Interviewer: The target is a nuclear transport factor 2 family protein from Clostridia: MKIQEVLLNYIKGTYESHIPLLRSCFHESAKMTGYLGDTLVDGTPEPFFEDMASGPSMALGKEPYEAEIQFIHITGRTASAAVHETGFRGNTCLTDYFQLLKLEDGSWKIVSKTFTTTEQ

The starting nanobody, numbered sequentially along its chain, is: QVQLQESGGGLVQPGGSLRLSCAASGDISGFSVVGWYRQAPGHQRELVAVKSSDDWAKYTESVKGRFTISRDNARKMVYLQMNSLKPEDTAVYYCNAEVIELTGNRLRLKYYWGQGTQVTVSS

Co-folded model of the target and the binder:
């Protein structure tokens, strides 16, 4: 499933701080908005890529990062998905909501990520 | 499935060098982390070195400056260059790889181990 592969690459890219792989999941015009605790984040994915690249990866540290696909709903060339992540950089948990489009070359790309940190 | 095969172990005098190799076979999914562990008789298996897909590497303190982990992603090979070997480096050395796999709806870390290669440092 191509969308599941995009989600796998997103989690793998995040875990490894593999910025080319992580960037490949996103459409060039993608938006990223959400809440880090109480702080609103509104922009593009680039600050997230920079943050992931700023130090050693979670993979190097053997951190217990895991994810669960909560749903994927596809309608034609559009899709919505949700992924719950645990163990992000220590103990942080998040839910990511994605909107995706299928491009002319048949690939799926994330055009929107809306997220929040969660207590678990 | 990933299978890992180590080679390059052997008997060497103190101060000598060895280069261990680890070839991956089976499923061609990428490795998230690769590494080397060792186990001496009567001891628990311990980390020696790990390397992520980036340029980052981490070593246990006792081997820093003497051992170098390297990775050839195109050939699915991992290496451990061991210099200035000491008797306390005597152990079975195991190659390890870590991948993220989708099982059902869960993206989980899975670990693969080689069978090990003996390194003996003795005068």
């Amino acid at each position: 499933m191509k969308i599941q592969e995009v989600l796998l690459n997103y989690i793998k890219g995040t875990y490894e701080s593999h910025i080319p792989l992580l960037r490949s999941c996103f459409h060039e015009s993608a938006k990223m908005t959400g809440y880090l605790g109480d702080t609103l984040v509104d922009g593009t994915p680039e600050p997230f890529f920079e943050d992931m690249a700023s130090g050693p990866s979670m993979a190097l540290g053997k951190e217990p990062y895991e994810a669960e696909i909560q749903f994927i709903h596809i309608t034609g060339r559009t899709a919505s998905a949700a992924v719950h992540e645990t163990g992000f950089r220590g103990n942080t948990c998040l839910t990511d909501y994605f909107q995706l489009l299928k491009l002319e070359d048949g690939s799926w790309k994330i055009v929107s990520k809306t997220f929040t940190t969660t207590e678990q | 499935q990933v299978q890992l095969q180590e080679s390059g172990g052997g008997l060497v005098q103190p101060g000598g060098s060895l280069r261990l190799s680890c070839a991956a076979s089976g499923d061609i999914s990428g490795f998230s982390v690769v590494g080397w562990y060792r186990q001496a008789p009567g001891h628990q298996r311990e980390l020696v070195a790990v390397k992520s897909s980036d340029d980052w590497a981490k070593y246990t303190e006792s081997v820093k400056g003497r051992f170098t982990i390297s990775r050839d992603n195109a050939r699915k090979m991992v290496y451990l260059q061991m210099n200035s070997l000491k008797p306390e480096d005597t152990a079975v050395y195991y190659c390890n790889a870590e991948v993220i796999e989708l099982t059902g709806n869960r993206l989980r870390l899975k670990y693969y181990w080689g069978q090990g290669t003996q390194v003996t440092v003795s005068s």

All structures and binding effects here are computer predictions, not measurements.

Is my colleague right that V50F+E98K binds more poorly than the starting nanobody?

Designer: Yes, it is predicted to bind far more poorly. The binder's E98, in CDR3, lies against target Y15 and hydrogen-bonds to it, while V50 in CDR2 only grazes target L60 and K62. The mutant has no reliable bound structure. Lysine may be repelled by target K62, or phenylalanine may crowd the site.

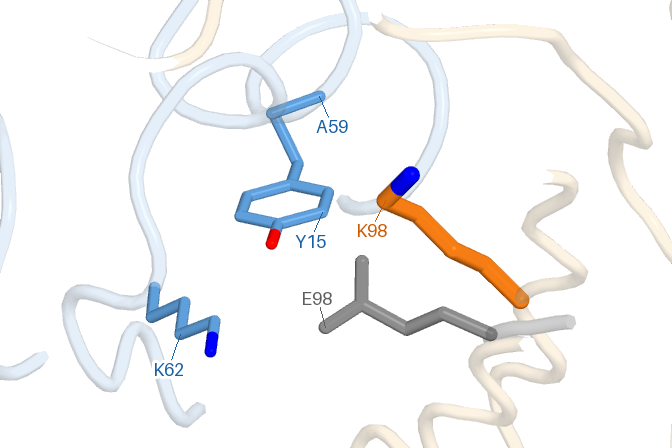
E98K beside target Y15, A59 and K62, with the old side chain gray, the new one orange and target residues blue. These views use one predicted model apiece and draw its polar contacts as dashes; the description keeps to bonds found in a majority of the models.

Interviewer: Gain, loss or no change from V33E+S52R+D54N?

Designer: A large predicted loss. The binder's V33, in CDR1, rests on target A59, while its S52 and D54 in CDR2 make only glancing contacts. The mutant cannot be placed with any certainty. New charges near the nonpolar target A59 and L60 could be costly, but no single edit can be blamed.

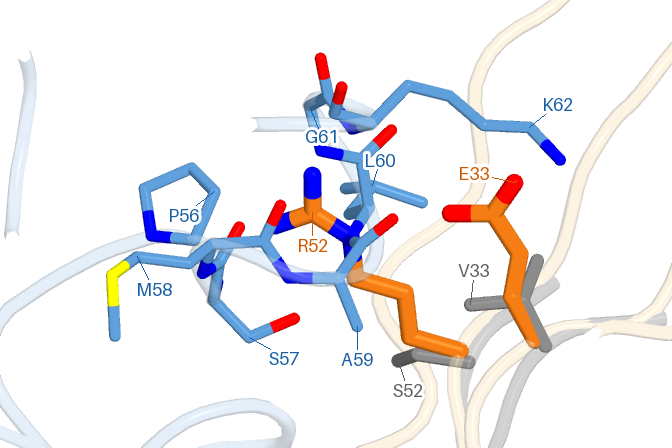
V33E+S52R laid onto the earlier pose, near target S57, A59 and L60.

Interviewer: Where does L107R+L109N stand relative to the incumbent?

Designer: Far behind in predicted binding. In CDR3, the binder's L107 nestles against target L8, I11 and A67, and its L109 leans on target Y15. No dependable pose emerges for the mutant. Charged and polar replacements probably suit this hydrophobic surface poorly.

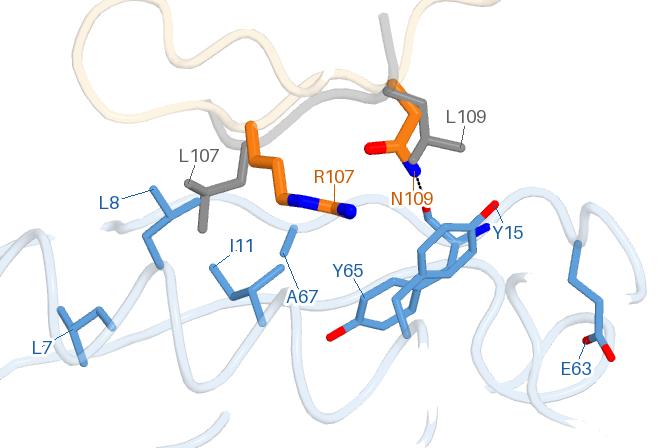
L107R+L109N with target L8, I11, Y15 and A67.

Interviewer: My colleague expects N96F+E98Q+I100V to weaken binding. Do you agree?

Designer: Yes, the predicted drop is large. The binder's I100 touches L8, I11, K12 and Y15 along a target helix, its E98 engages Y15, and its N96 skims target K62. Valine shortens the helix contact, glutamine removes a charge and phenylalanine adds bulk. Without a trustworthy mutant structure, any of these could be responsible.

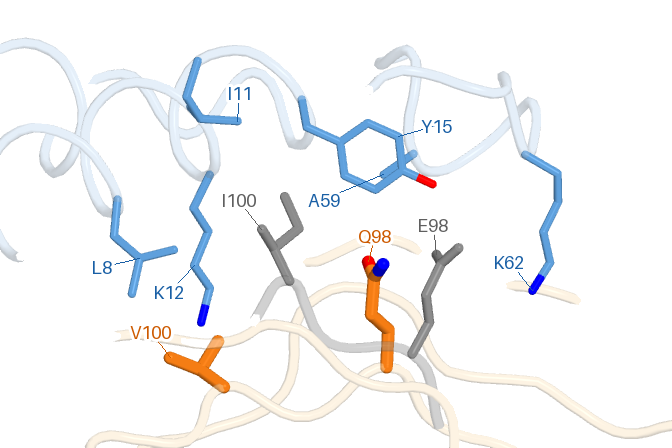
I100V+E98Q laid onto the earlier pose, with target L8, I11, K12, Y15 and K62.

Interviewer: Is S53V+I100L a gain, a loss or neither?

Designer: A predicted gain, and it becomes the incumbent. Binder position 53 trades a hydrogen bond to target E16 for packing against E16 and H18. The binder's L100 keeps target L8, I11 and K12 but leaves Y15, and its R108 gains a salt bridge to target E66. The loops may settle more snugly, though the credit cannot be divided between the edits.

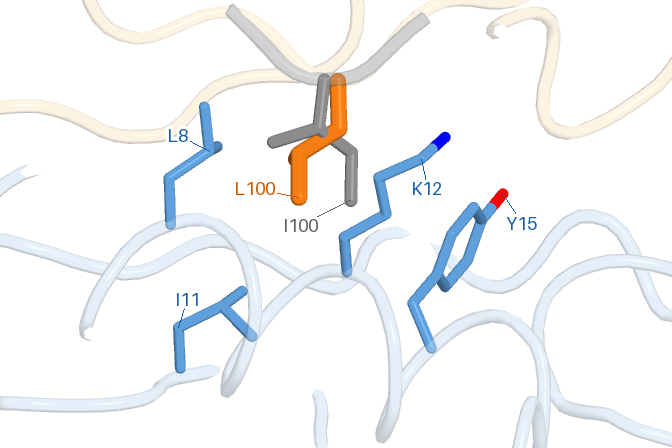
I100L with target L8, I11, K12 and Y15.

Interviewer: Where does V33L stand against this new incumbent?

Designer: Far behind, by prediction. The binder's valine sits on target A59, whereas leucine meets target E16 instead, and binder S52 loses target L60. I infer that the longer side chain does not fit here and shifts the nanobody.

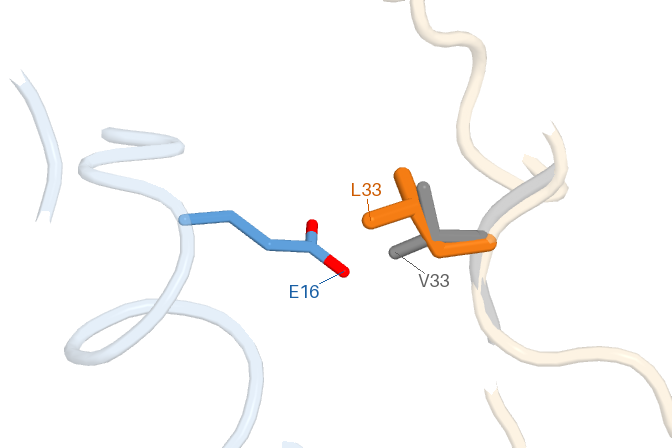
V33L near target E16, with the old binder laid onto the new pose.

Interviewer: Does V33L+E98L+L107I bind more poorly, as my colleague thinks?

Designer: Yes, far more poorly in the prediction, with no credible pose. V33L is already unfavorable alone. Leucine at binder position 98 also cannot make the incumbent's hydrogen bond to target Y15 or its salt bridge to target K62. In that company, the effect of L107I is unreadable.

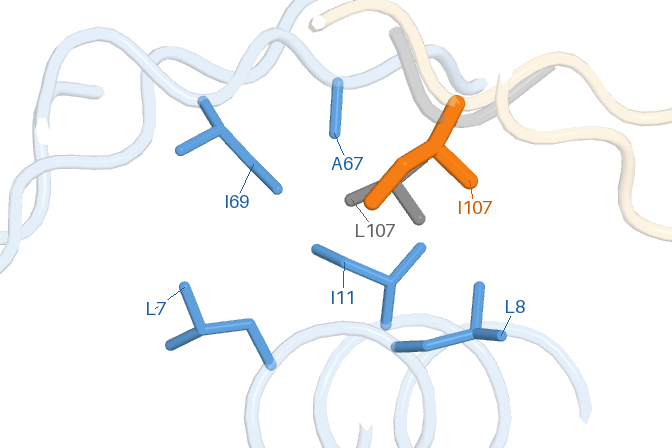
L107I among target L7, L8, I11, A67 and I69.

Interviewer: Gain, loss or no change from V33L+S52D?

Designer: A large computed loss. This time binder L33 keeps target A59 and reaches L60, but binder D52 scarcely meets L60, where serine sits closely. Leucine's extra length may again be a problem, and a carboxylate is an unlikely partner for the target's leucine.

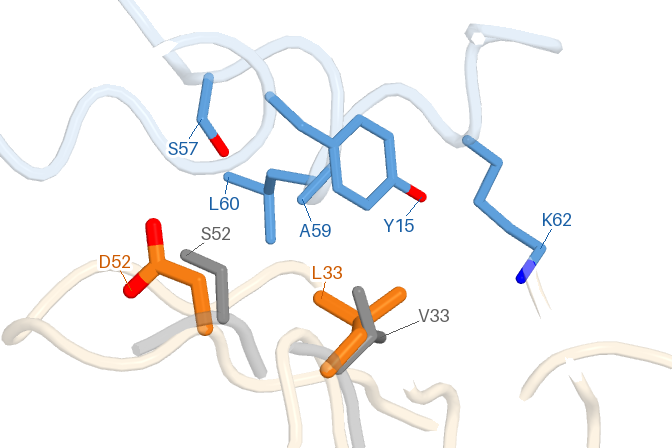
V33L+S52D with target S57, A59 and L60.

Interviewer: How does L107V compare with the incumbent?

Designer: About level in predicted binding, so leucine stays. Valine retains target L8 and I11 and the backbone hydrogen bond to A67, though it no longer nestles against A67. Nearby contacts shuffle, with binder L100 exchanging target L8 for Y15. The site seems to tolerate a smaller aliphatic residue.

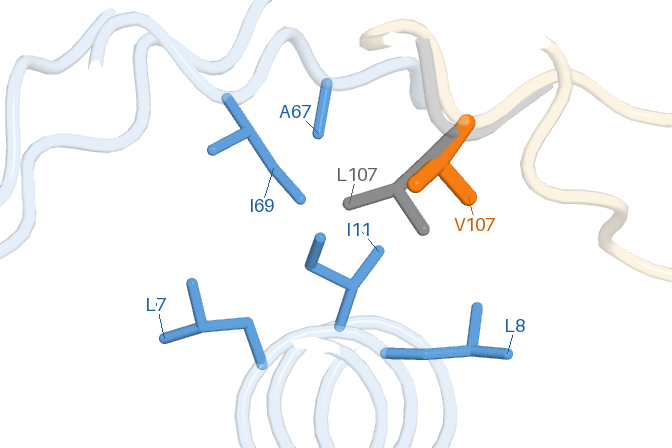
L107V with target L8, I11 and A67.

Interviewer: My colleague suspects that S32T weakens binding. Does it?

Designer: Yes, by a wide predicted margin. In CDR1, threonine keeps serine's packing on target Y15 and E16 and its hydrogen bond to E16, so the local contacts do not explain the drop. Binder S52 does lose target L60, which may mean the added methyl group nudges the loops.

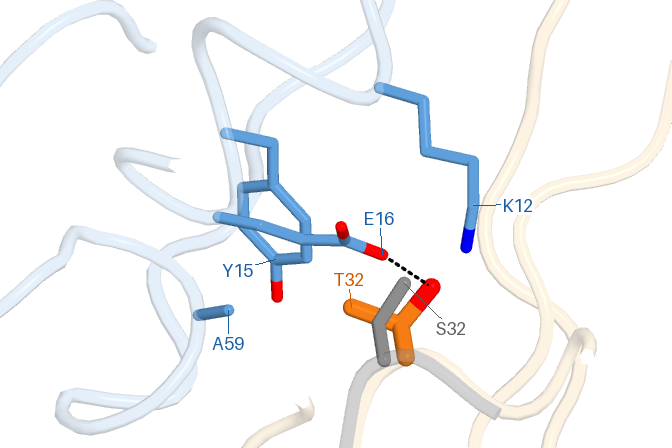
S32T with target K12, Y15, E16 and A59.

Interviewer: Does Y111D bring a gain, a loss or no change?

Designer: A predicted gain, and it is carried forward. The binder's Y111, late in CDR3, hardly reaches target K62, while aspartate forms a salt bridge with it. That charge pairing probably explains the improvement, even though binder R106 loses its packing against target E68.

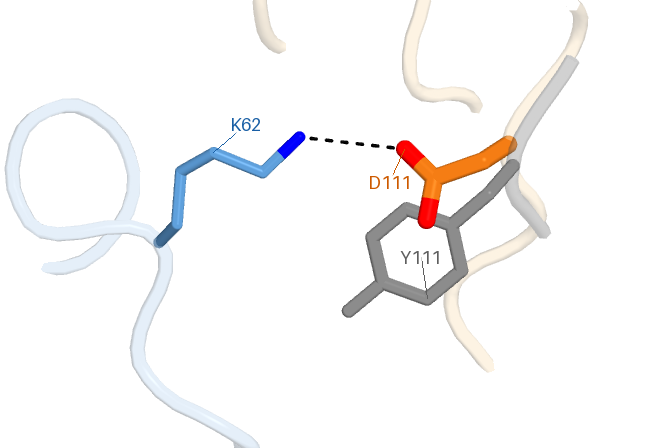
Y111D beside target K62.

Interviewer: Where does E98H+N105Y+R106E stand?

Designer: Roughly level in the prediction, so the incumbent stays. Binder H98 still hydrogen-bonds to target Y15 but touches K62 without a salt bridge. Binder Y105 keeps the backbone pairing with target I69, gives up E68 and reaches Q4 and I72. R106E replaces a salt bridge to target E68 with like charges side by side, and binder R108 loses its bridge to target E66. The new packing, with added hydrogen bonds from binder Y37 and R108, may offset those costs.

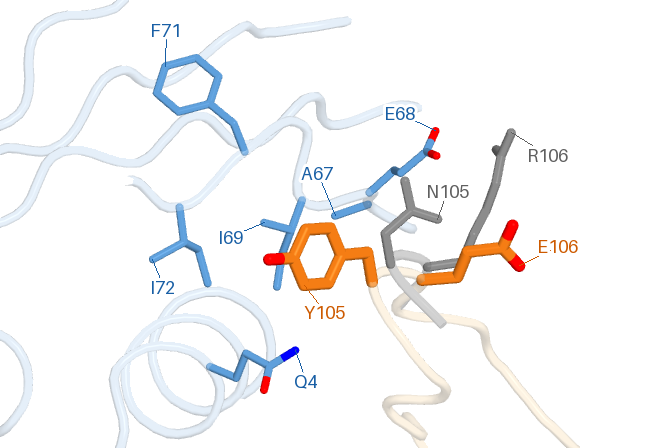
N105Y+R106E with target Q4, E68, I69 and I72.

Interviewer: Is my colleague right that S29P+V53H+L109Y binds less well?

Designer: Yes, it is predicted to be weaker. Binder position 29 has no lasting target contact either way. The binder's H53 keeps target H18 but loses E16, and its Y109 lies on target Y15 as leucine does. Elsewhere, binder G30, K58 and R106 lose their links to target K12, L60 and E68, respectively. That suggests a broad shift, which I cannot assign to one edit.

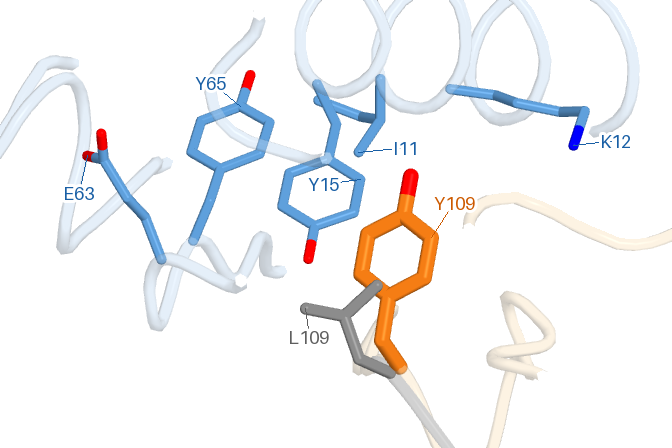
L109Y with target I11, Y15 and Y65.

Interviewer: Gain, loss or no change from S52A+L109Y?

Designer: A predicted loss. Binder A52 still meets target L60 and binder Y109 still meets target Y15, but the salt bridge from binder E98 to target K62 disappears. Both mutants carrying L109Y fall behind, so the bulky ring is a suspect, although it never appears alone.

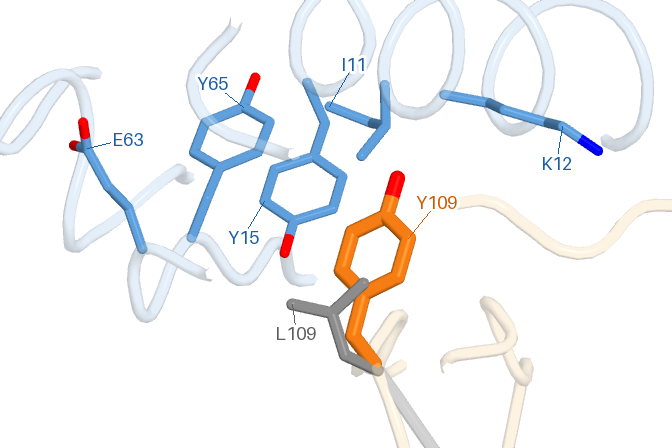
L109Y near target Y15, E63 and Y65.

Interviewer: Where does S32Y+L102H fall relative to the incumbent?

Designer: Far behind in modelled binding, with no convincing pose. The binder's S32 fits against target Y15 and E16, and its L102 touches target Q4. Since even threonine fares badly at position 32, tyrosine is plausibly too large, though histidine may contribute.

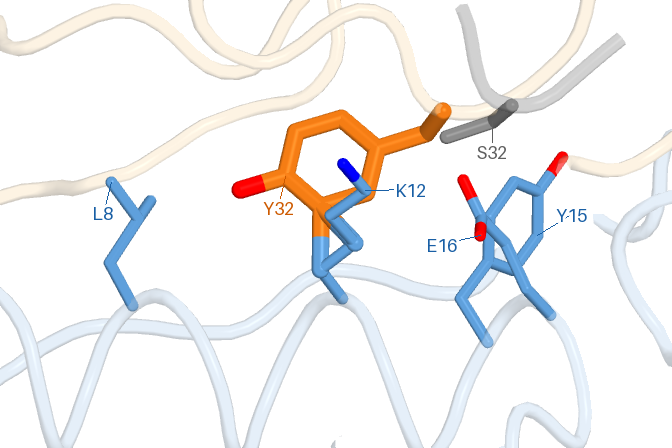
S32Y with target L8, K12, Y15 and E16.

Interviewer: My colleague thinks G30S+W56K+L107I binds more poorly. Is that so?

Designer: No, it is predicted to bind more strongly and becomes the incumbent. Binder S30 preserves the backbone hydrogen bond to target K12, binder K56 keeps target L60 but releases P56, and I107 retains leucine's partners. The binder's L100 exchanges target L8 for Y15, its R106 and L109 gain packing on target E68 and P64, and its V53 loses target H18. CDR3 may sit better, but the contacts single out no edit.

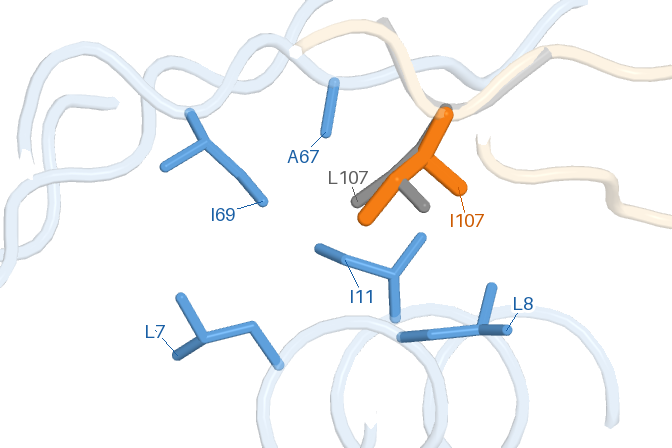
L107I with target L8, I11, A67 and I69.

Interviewer: Which design is best overall?

Designer: The one carrying G30S+S53V+W56K+I100L+L107I+Y111D. It is predicted to bind far better than the start, with a well-defined modelled interface: QVQLQESGGGLVQPGGSLRLSCAASGDISSFSVVGWYRQAPGHQRELVAVKSVDDKAKYTESVKGRFTISRDNARKMVYLQMNSLKPEDTAVYYCNAEVLELTGNRIRLKDYWGQGTQVTVSS

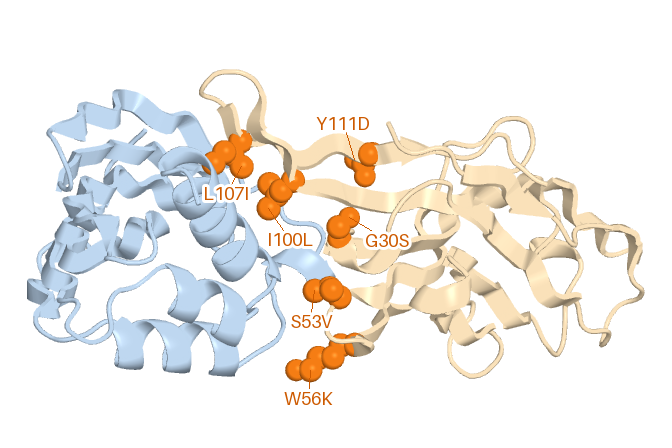
The whole final complex, with the target pale blue, the binder pale orange and side chains that differ from the start as orange spheres.

Interviewer: What does this target want from a binder?

Designer: The predictions favor aliphatic CDR3 side chains over the target helix bearing L8, I11 and Y15. The best binder has leucine at 100 and 109 and isoleucine at 107, where leucine and valine also serve. Its backbone at 105 and 107 pairs with the target strand at I69 and A67.

Around that core they favor complementary charges: binder E98 and D111 facing target K62, and binder R106 and R108 facing target E68 and E66. Aspartate at 111 has the clearest support, since it helps on its own, while the other salt bridges appear exchangeable for new contacts. Every mutant that holds level or improves also keeps a hydrogen bond from binder position 98 to target Y15.

In CDR1 they favor small side chains, with binder S32 against target Y15 and E16 and binder V33 on target A59. In CDR2, the binder's V53 rests on target E16, while its S52, K56 and K58 cover target L60.

Above all, the predictions disfavor enlarging binder positions 32 and 33, even by one carbon. Less certainly, because the edits come in combinations, they disfavor a charge at 52, lysine or leucine at 98, polar replacements at 107 and 109, and tyrosine at 109.